Reshaping a minibinder against an ArsR/SmtB family regulator

The target is a bacterial metalloregulator, a transcription factor of the ArsR/SmtB family, and the binder is a helical protein of 93 residues. Every structure and outcome here is a computational prediction, and none comes from an assay.

Target sequence: MDIDEGHGSRNADKGKASPIAGELEREDVVRRTAELFGVLSDPTRLKIINVLSRAELCVGDIAKTVGASDSAVSHQLRVLRNMKVVEHRREGKMALYSLRDKHIKRILEQGLGHVQE

Starting binder sequence: MIDLFEALEKLLELLKKHPDELFKELYKELSKIKNEKELEKYLKENIDYFANNFYLFVDDFYDGEFDASLEDFEEIEKVRKKMDKFIEKIRKQ

Folding the sequences together gives this model.
Amino acid sequence: MDIDEGHGSRNADKGKASPIAGELEREDVVRRTAELFGVLSDPTRLKIINVLSRAELCVGDIAKTVGASDSAVSHQLRVLRNMKVVEHRREGKMALYSLRDKHIKRILEQGLGHVQE
Amino acid sequence: MIDLFEALEKLLELLKKHPDELFKELYKELSKIKNEKELEKYLKENIDYFANNFYLFVDDFYDGEFDASLEDFEEIEKVRKKMDKFIEKIRKQ
């Protein structure tokens, strides 16, 4: 299969784009990454993630901290759990939520840093 | 809308129909409640525990963890709506 490398003008720059296309991630990875950023694009979910980046909390404590109802927070926690952003564990009779891994915390930190500059 | 004690009765039926080790203690505690006054007292005294475990159980329906019928989904929604309002009422006090 021939790949046209494209040595043309700036107006017909097809060949310049071909090597870049070979370096892109698989379509399913791009889709899942876009879904993650979609989940992160909600201010209420960002507040929850920010709180959980600092502590493990039950749904009631999260609700109090972010100023939302238990029902609303529980809904958002379910969305976040299904996207592998948060997890929970039992401590006695309570479920405590936390960020699932350090990647989400790093993304939050970069975003917050950017908008504060 | 169902009343609060009716919501408890439906919740107990759903917990029994969809047994899960994680909710065994919730079922045990709720099964001791005999009337609406006892239920209100229990919920006020145990609101963090109840809300925490109640919403995890509700999530299992939405996450497809149970082999739940359409009727079961309709029942848990009735229960959730009533408990949402009562929990919110308690939190405002």

The binder meets the target mainly through its third helix. There, Tyr49, Asn52, Asn53 and Leu56 face the target's strand and loop stretch from His88 to Ala95, while Tyr55, Asp59, Tyr62 and Asp63 follow a target helix from Asp70 to Asn82. The binder's second helix reaches target Lys93, and its fourth reaches target Asp70 and Ser71. Each trial changes the parent, meaning the best design so far.

Is changing leucine 56 to lysine and isoleucine 87 to glutamate an upgrade over the parent?

Result: No, it is a large downgrade in predicted binding. In the parent, Leu56 rests against target His88 and Ile87 against target Asp70, but the variant cannot be placed reliably. Lysine near the target's arginines and glutamate beside its aspartate could both be repelled, though their shares of the loss are unknown.

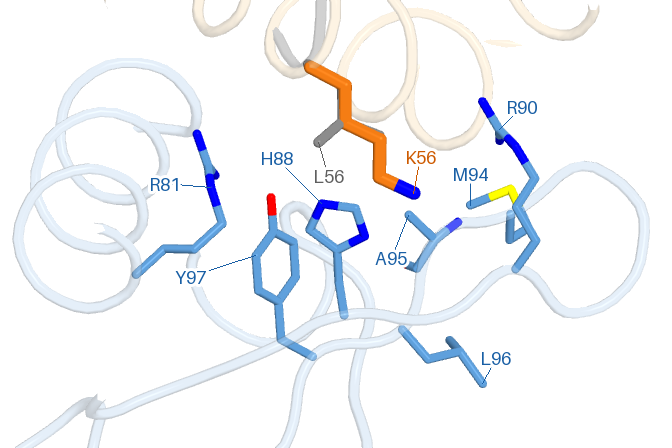
Leucine 56 to lysine, laid onto the parent's pose near target His88 and Arg90, with the old side chain gray, the new one orange and target residues blue. Only one of the repeated predictions is pictured each time, with dashes for its possible hydrogen bonds; a bond that most other predictions lack is treated as absent in the text.

Does changing glutamate 25 to aspartate and leucine 56 to alanine weaken or strengthen binding?

Result: It weakens predicted binding, and the pose becomes uncertain. The parent's Glu25, in the second helix, forms a salt bridge with target Lys93. Aspartate keeps the charge with less reach, and alanine offers little to cover target His88, so either shortening might matter.

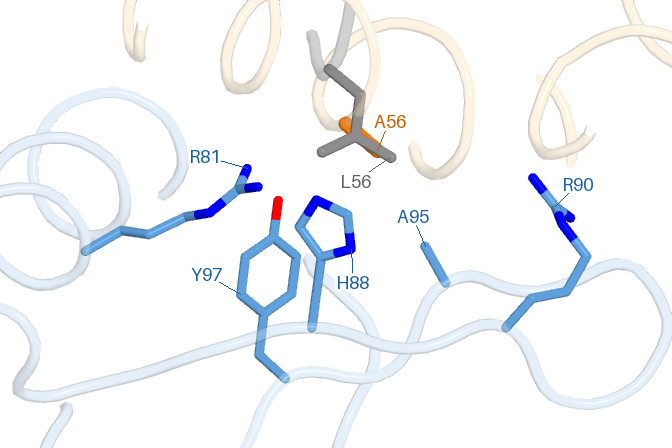
Leucine 56 to alanine, with target His88, Arg90 and Tyr97.

Is changing tyrosine 49 to phenylalanine and alanine 51 to valine bad news for binding?

Result: No, the predicted news is neutral, and the parent stays. Phenylalanine lies against target Lys93 and Met94 as tyrosine does, suggesting the hydroxyl adds little. Valine packs against target Asp70, which alanine only grazes, and binder Asp63 gains a salt bridge to target Arg78, without net benefit.

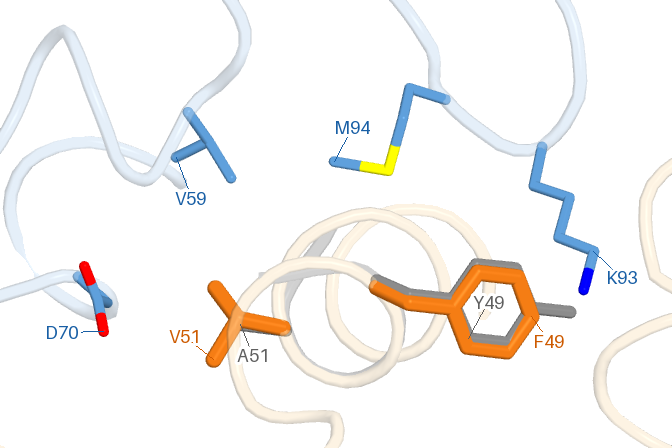
Tyrosine 49 to phenylalanine and alanine 51 to valine, with target Val59, Asp70, Lys93 and Met94.

Is the effect of tyrosine 55 to phenylalanine on affinity enhancing, neutral or detrimental?

Result: Neutral in the prediction, so the change is not kept. Either ring covers target Asp70, Ser71 and Ser74, and binder Glu88 now also touches target Ser69. Even on this polar patch, the hydroxyl appears dispensable.

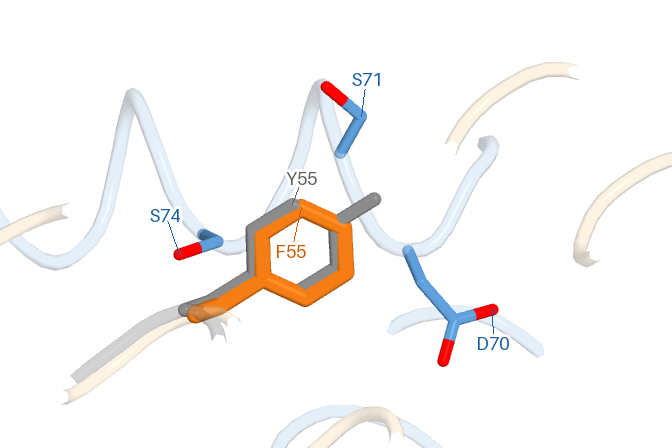
Tyrosine 55 to phenylalanine, with target Asp70, Ser71 and Ser74.

With leucine 22 changed to glutamate and asparagine 52 to serine, does the binder hold on as well as before?

Result: Yes, it is predicted to hold far better, and this variant becomes the parent. Leu22, in a loop, offers target Arg90 only a backbone hydrogen bond, whereas glutamate lies against that arginine and forms a salt bridge. Serine gives up asparagine's packing on target Met94 and Ala95 but keeps the hydrogen bond to the Ala95 backbone. The charge pair and an easier fit at 52 could each contribute.

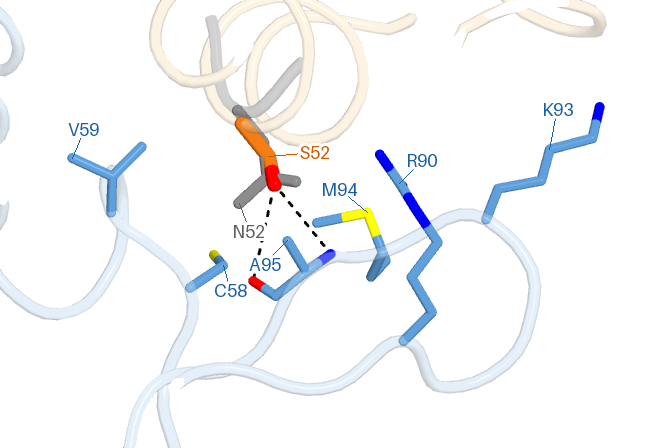
Asparagine 52 to serine, with target Val59, Met94 and Ala95.

Is changing glutamate 29 to arginine and tyrosine 62 to glutamate an upgrade?

Result: No, it is a predicted downgrade. Glu29 pairs with target Lys93, and arginine replaces that attraction with two nearby positive charges. Glu62 keeps tyrosine's contact with target Arg78 and adds a salt bridge. The repulsion may outweigh that gain, or the lost ring may itself be costly.

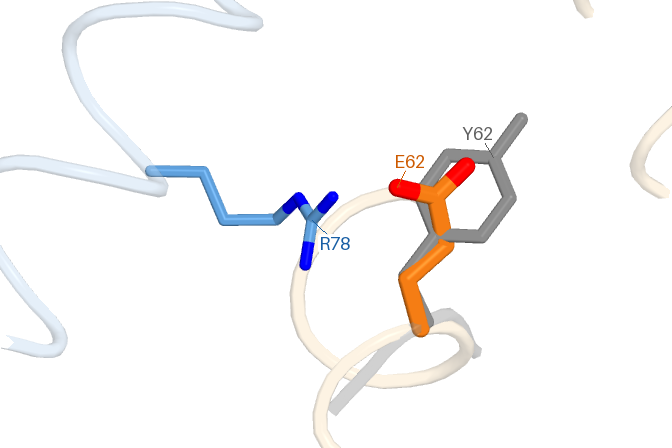
Tyrosine 62 to glutamate, with target Arg78.

Does serine 52 to phenylalanine weaken or strengthen binding?

Result: It greatly weakens predicted binding, leaving no dependable pose. Serine sits close enough to hydrogen bond with the backbone of target Ala95. Phenylalanine's side chain cannot make that bond and is probably too bulky for the space.

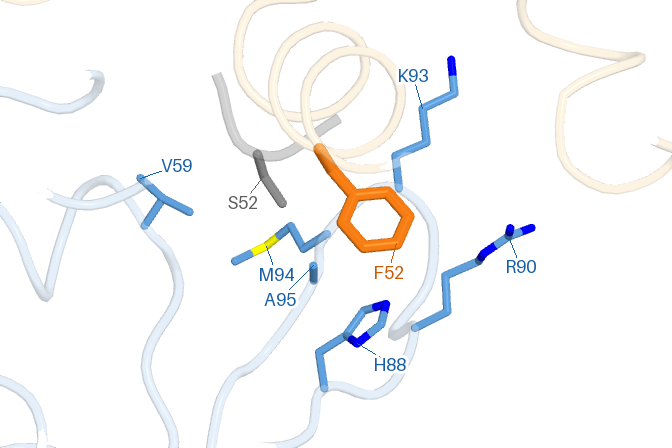
Serine 52 to phenylalanine, with target Val59, His88, Met94 and Ala95.

Is aspartate 84 to alanine bad news for binding?

Result: Yes, predicted binding suffers. From the fourth helix, Asp84 sits against target Ser71 and hydrogen bonds to it, while alanine hardly reaches it. This single change suggests that a polar partner for the serine is worth keeping.

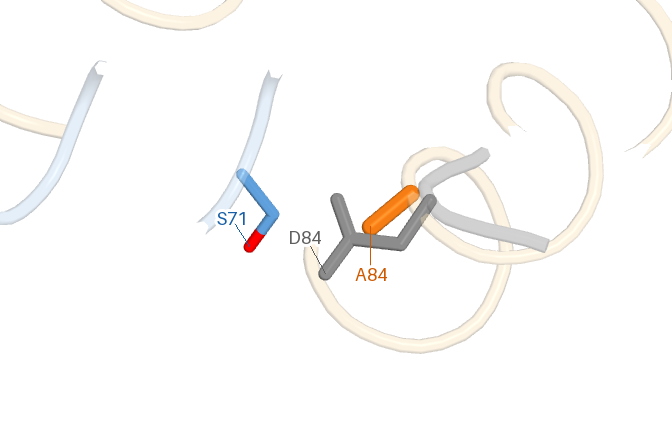
Aspartate 84 to alanine, with target Ser71.

How does tyrosine 49 to glutamate affect affinity: is it enhancing, neutral or detrimental?

Result: Enhancing, according to the prediction, and Glu49 is carried forward. It keeps tyrosine's contact with target Lys93 but leaves Met94, which binder Asp48 now touches, while binder Ser52 settles against target Ala95. Negative charge plausibly suits the lysine's surroundings better than either aromatic ring, although no new salt bridge appears.

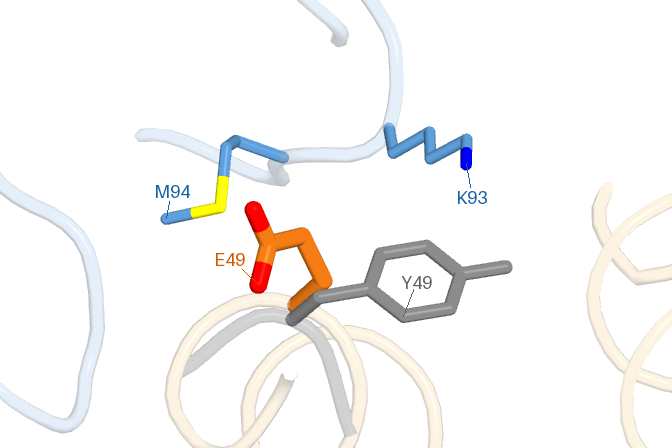
Tyrosine 49 to glutamate, with target Lys93 and Met94.

With glutamate 22 changed to lysine and serine 52 to glutamate, does the binder hold on as well as before?

Result: No, it is predicted to hold far less well, and its placement is unclear. In this parent, Glu22 pairs with target Arg90 and hydrogen bonds to His88, while Ser52 fits against target Ala95. Lysine would face a like charge, and glutamate may crowd the spot serine fills.

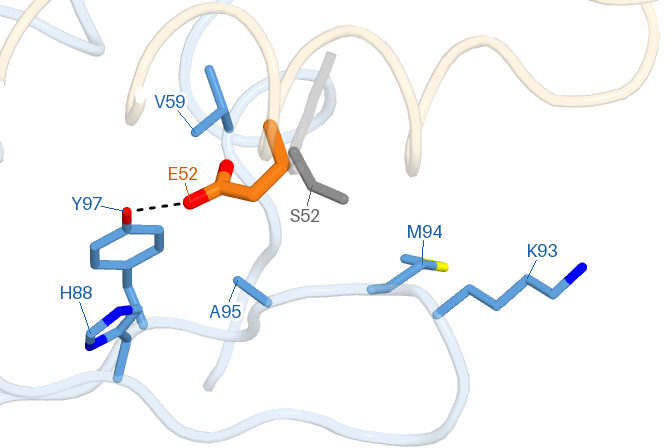
Serine 52 to glutamate, with target His88, Met94 and Ala95.

Is changing leucine 56 to serine and aspartate 59 to tryptophan an upgrade?

Result: No, the model makes it a large downgrade, with no trustworthy pose. Serine removes most of the greasy side chain that meets target His88. Tryptophan puts a bulky ring where Asp59 lies against target Arg78 and forms a salt bridge with Arg81. Lost packing, crowding or both could be responsible.

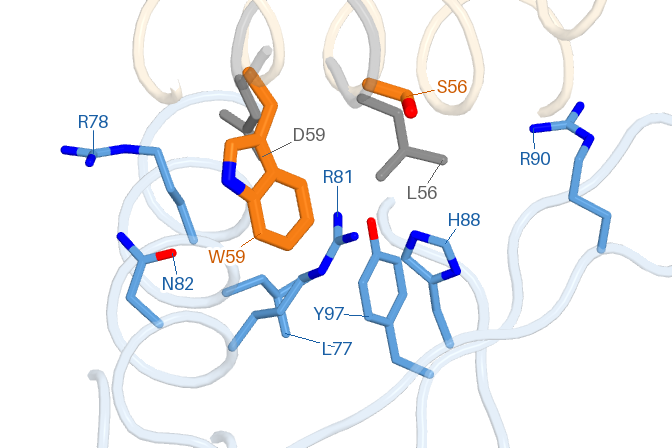
Leucine 56 to serine and aspartate 59 to tryptophan, with target Arg78, Arg81 and His88.

Does alanine 51 to serine weaken or strengthen binding?

Result: Neither; predicted binding is steady, and the parent stays. Alanine just brushes target Val59 and Asp70, whereas serine hydrogen bonds to Asp70. Meanwhile, binder Glu22 loses its packing against target Arg90. As with valine, more contact from position 51 brings no clear gain.

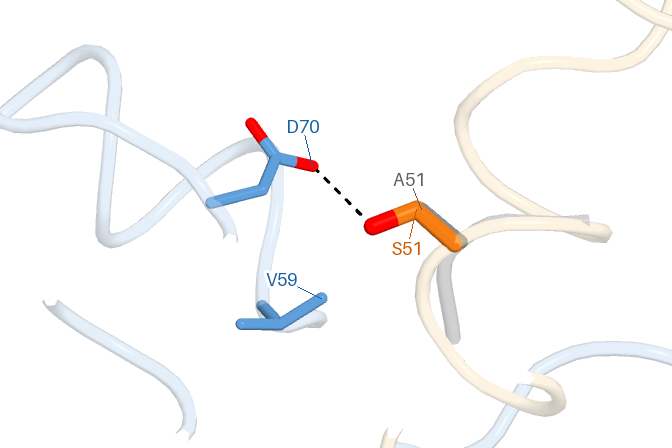
Alanine 51 to serine, with target Val59 and Asp70.

Is changing lysine 28 to glutamate and aspartate 59 to asparagine bad news for binding?

Result: No, it is good news: predicted binding rises, and both changes enter the parent. Asn59 trades aspartate's salt bridge with target Arg81 for hydrogen bonds to the side chain and backbone of target Ser74, plus a backbone hydrogen bond with Arg81. Binder Asp60 takes over the salt bridge, while binder Asp48 and Ser52 lose some packing. Position 28 has no lasting target contact in either form, but its added negative charge could help at a distance, so asparagine cannot take sole credit.

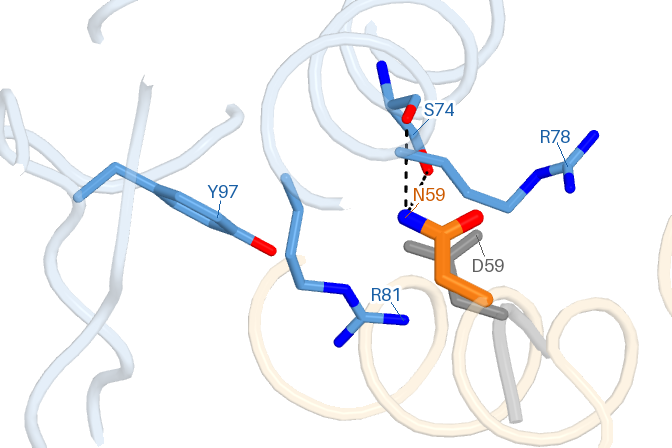
Aspartate 59 to asparagine, with target Ser74, Arg78 and Arg81.

Is changing asparagine 53 to glutamine and tyrosine 55 to leucine enhancing, neutral or detrimental for affinity?

Result: Detrimental, as modelled. Asn53 hydrogen bonds to target Arg90 and the Lys93 backbone, whereas the longer glutamine merely leans on Lys93. Leucine touches the same target residues as tyrosine, but binder Glu22 and Leu56 both lose contacts with target His88. The missing hydrogen bonds are a likely cause, though the ring may matter too.

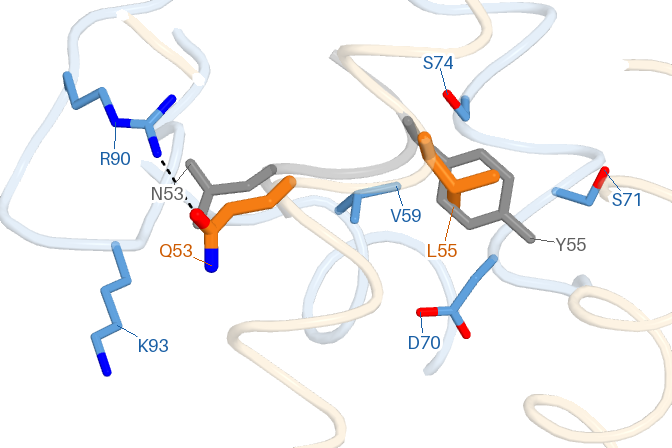
Asparagine 53 to glutamine and tyrosine 55 to leucine, with target Asp70, Ser74, Arg90 and Lys93.

With glutamate 25 and aspartate 63 each changed to alanine, does the binder hold on as well as before?

Result: No, it is predicted to hold less well. Position 25 lets go of target Lys93. Asp63 forms salt bridges with target Arg78 and Arg81 and a hydrogen bond with Asn82, all of which alanine only skims. A new hydrogen bond from binder Asn59 to Arg78 apparently cannot make up for the lost charge pairs.

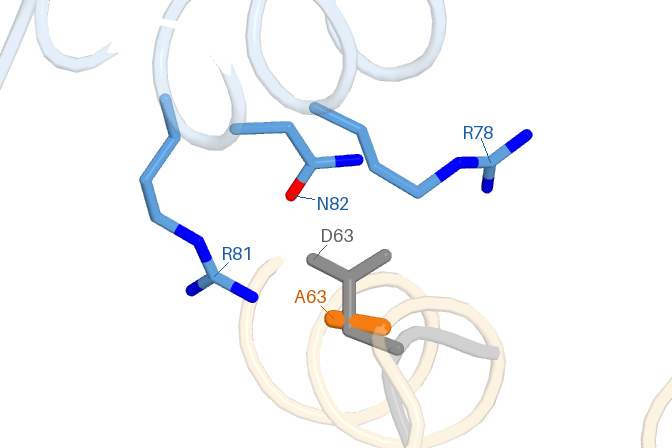
Aspartate 63 to alanine, with target Arg78, Arg81 and Asn82.

Is changing serine 52 to tyrosine and aspartate 63 to glutamine an upgrade?

Result: No, it is a steep predicted downgrade, and the pose is unresolved. Tyrosine probably crowds the serine's place by the target Ala95 backbone, echoing phenylalanine. Glutamine also removes the charge that pairs with target Arg78 and Arg81.

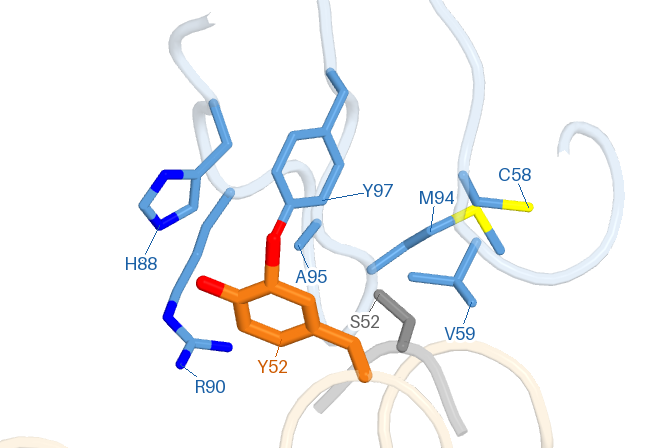
Serine 52 to tyrosine, with target Val59, His88, Met94 and Ala95.

Does changing glutamate 29 to tryptophan and isoleucine 87 to arginine weaken or strengthen binding?

Result: It weakens predicted binding. Tryptophan still touches target Lys93 but loses the salt bridge, while arginine swaps isoleucine's packing on target Asp70 for one. Binder Asp48 and Ser52 gain packing, yet Ser52 and Asn59 lose hydrogen bonds to target Ala95 and Arg81. The new contacts seem not to repay these losses.

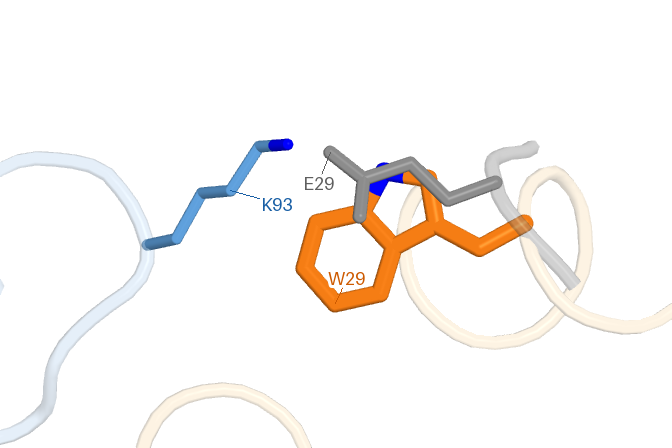
Glutamate 29 to tryptophan, with target Lys93.

The best design overall carries leucine 22 to glutamate, lysine 28 to glutamate, tyrosine 49 to glutamate, asparagine 52 to serine and aspartate 59 to asparagine. It is predicted to bind far better than the starting design, with a confidently modelled interface.

Final binder sequence: MIDLFEALEKLLELLKKHPDEEFKELYEELSKIKNEKELEKYLKENIDEFASNFYLFVNDFYDGEFDASLEDFEEIEKVRKKMDKFIEKIRKQ

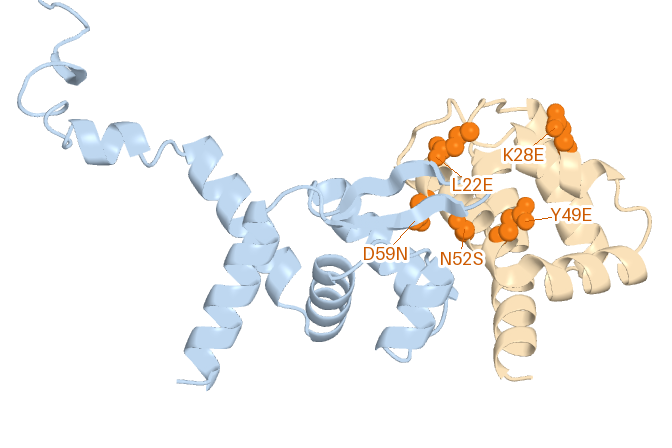
The whole final complex, with the target pale blue, the binder pale orange and the side chains that differ from the start as orange spheres.

What does this target want from a binder?

The predictions favor acidic side chains facing its positive ones: binder Glu22 at target Arg90, Glu25, Glu29 and Glu49 around Lys93, and Asp60 and Asp63 at the Arg78 and Arg81 patch. They also favor compact hydrogen bonders: binder Ser52 at the target's Ala95 backbone, Asn53 at Arg90 and Lys93, Asn59 at Ser74, and Asp84 at Ser71. Packing comes from binder Leu56 on target His88, Tyr62 on Arg78, Ile87 on Asp70, and tyrosine or phenylalanine at 55 over Asp70 to Ser74. Small substitutions at binder position 51 make little difference.

The predictions disfavor bulk at 52 and alanine at 84, the warnings that single changes support. Paired changes also caution against positive charge at 22 or 29, losing the acids at 25, 29 or 63, lengthening Asn53, replacing Leu56 and putting a large ring at 59. An extra salt bridge or hydrogen bond does not guarantee better predicted binding, especially when it comes at the expense of existing contacts.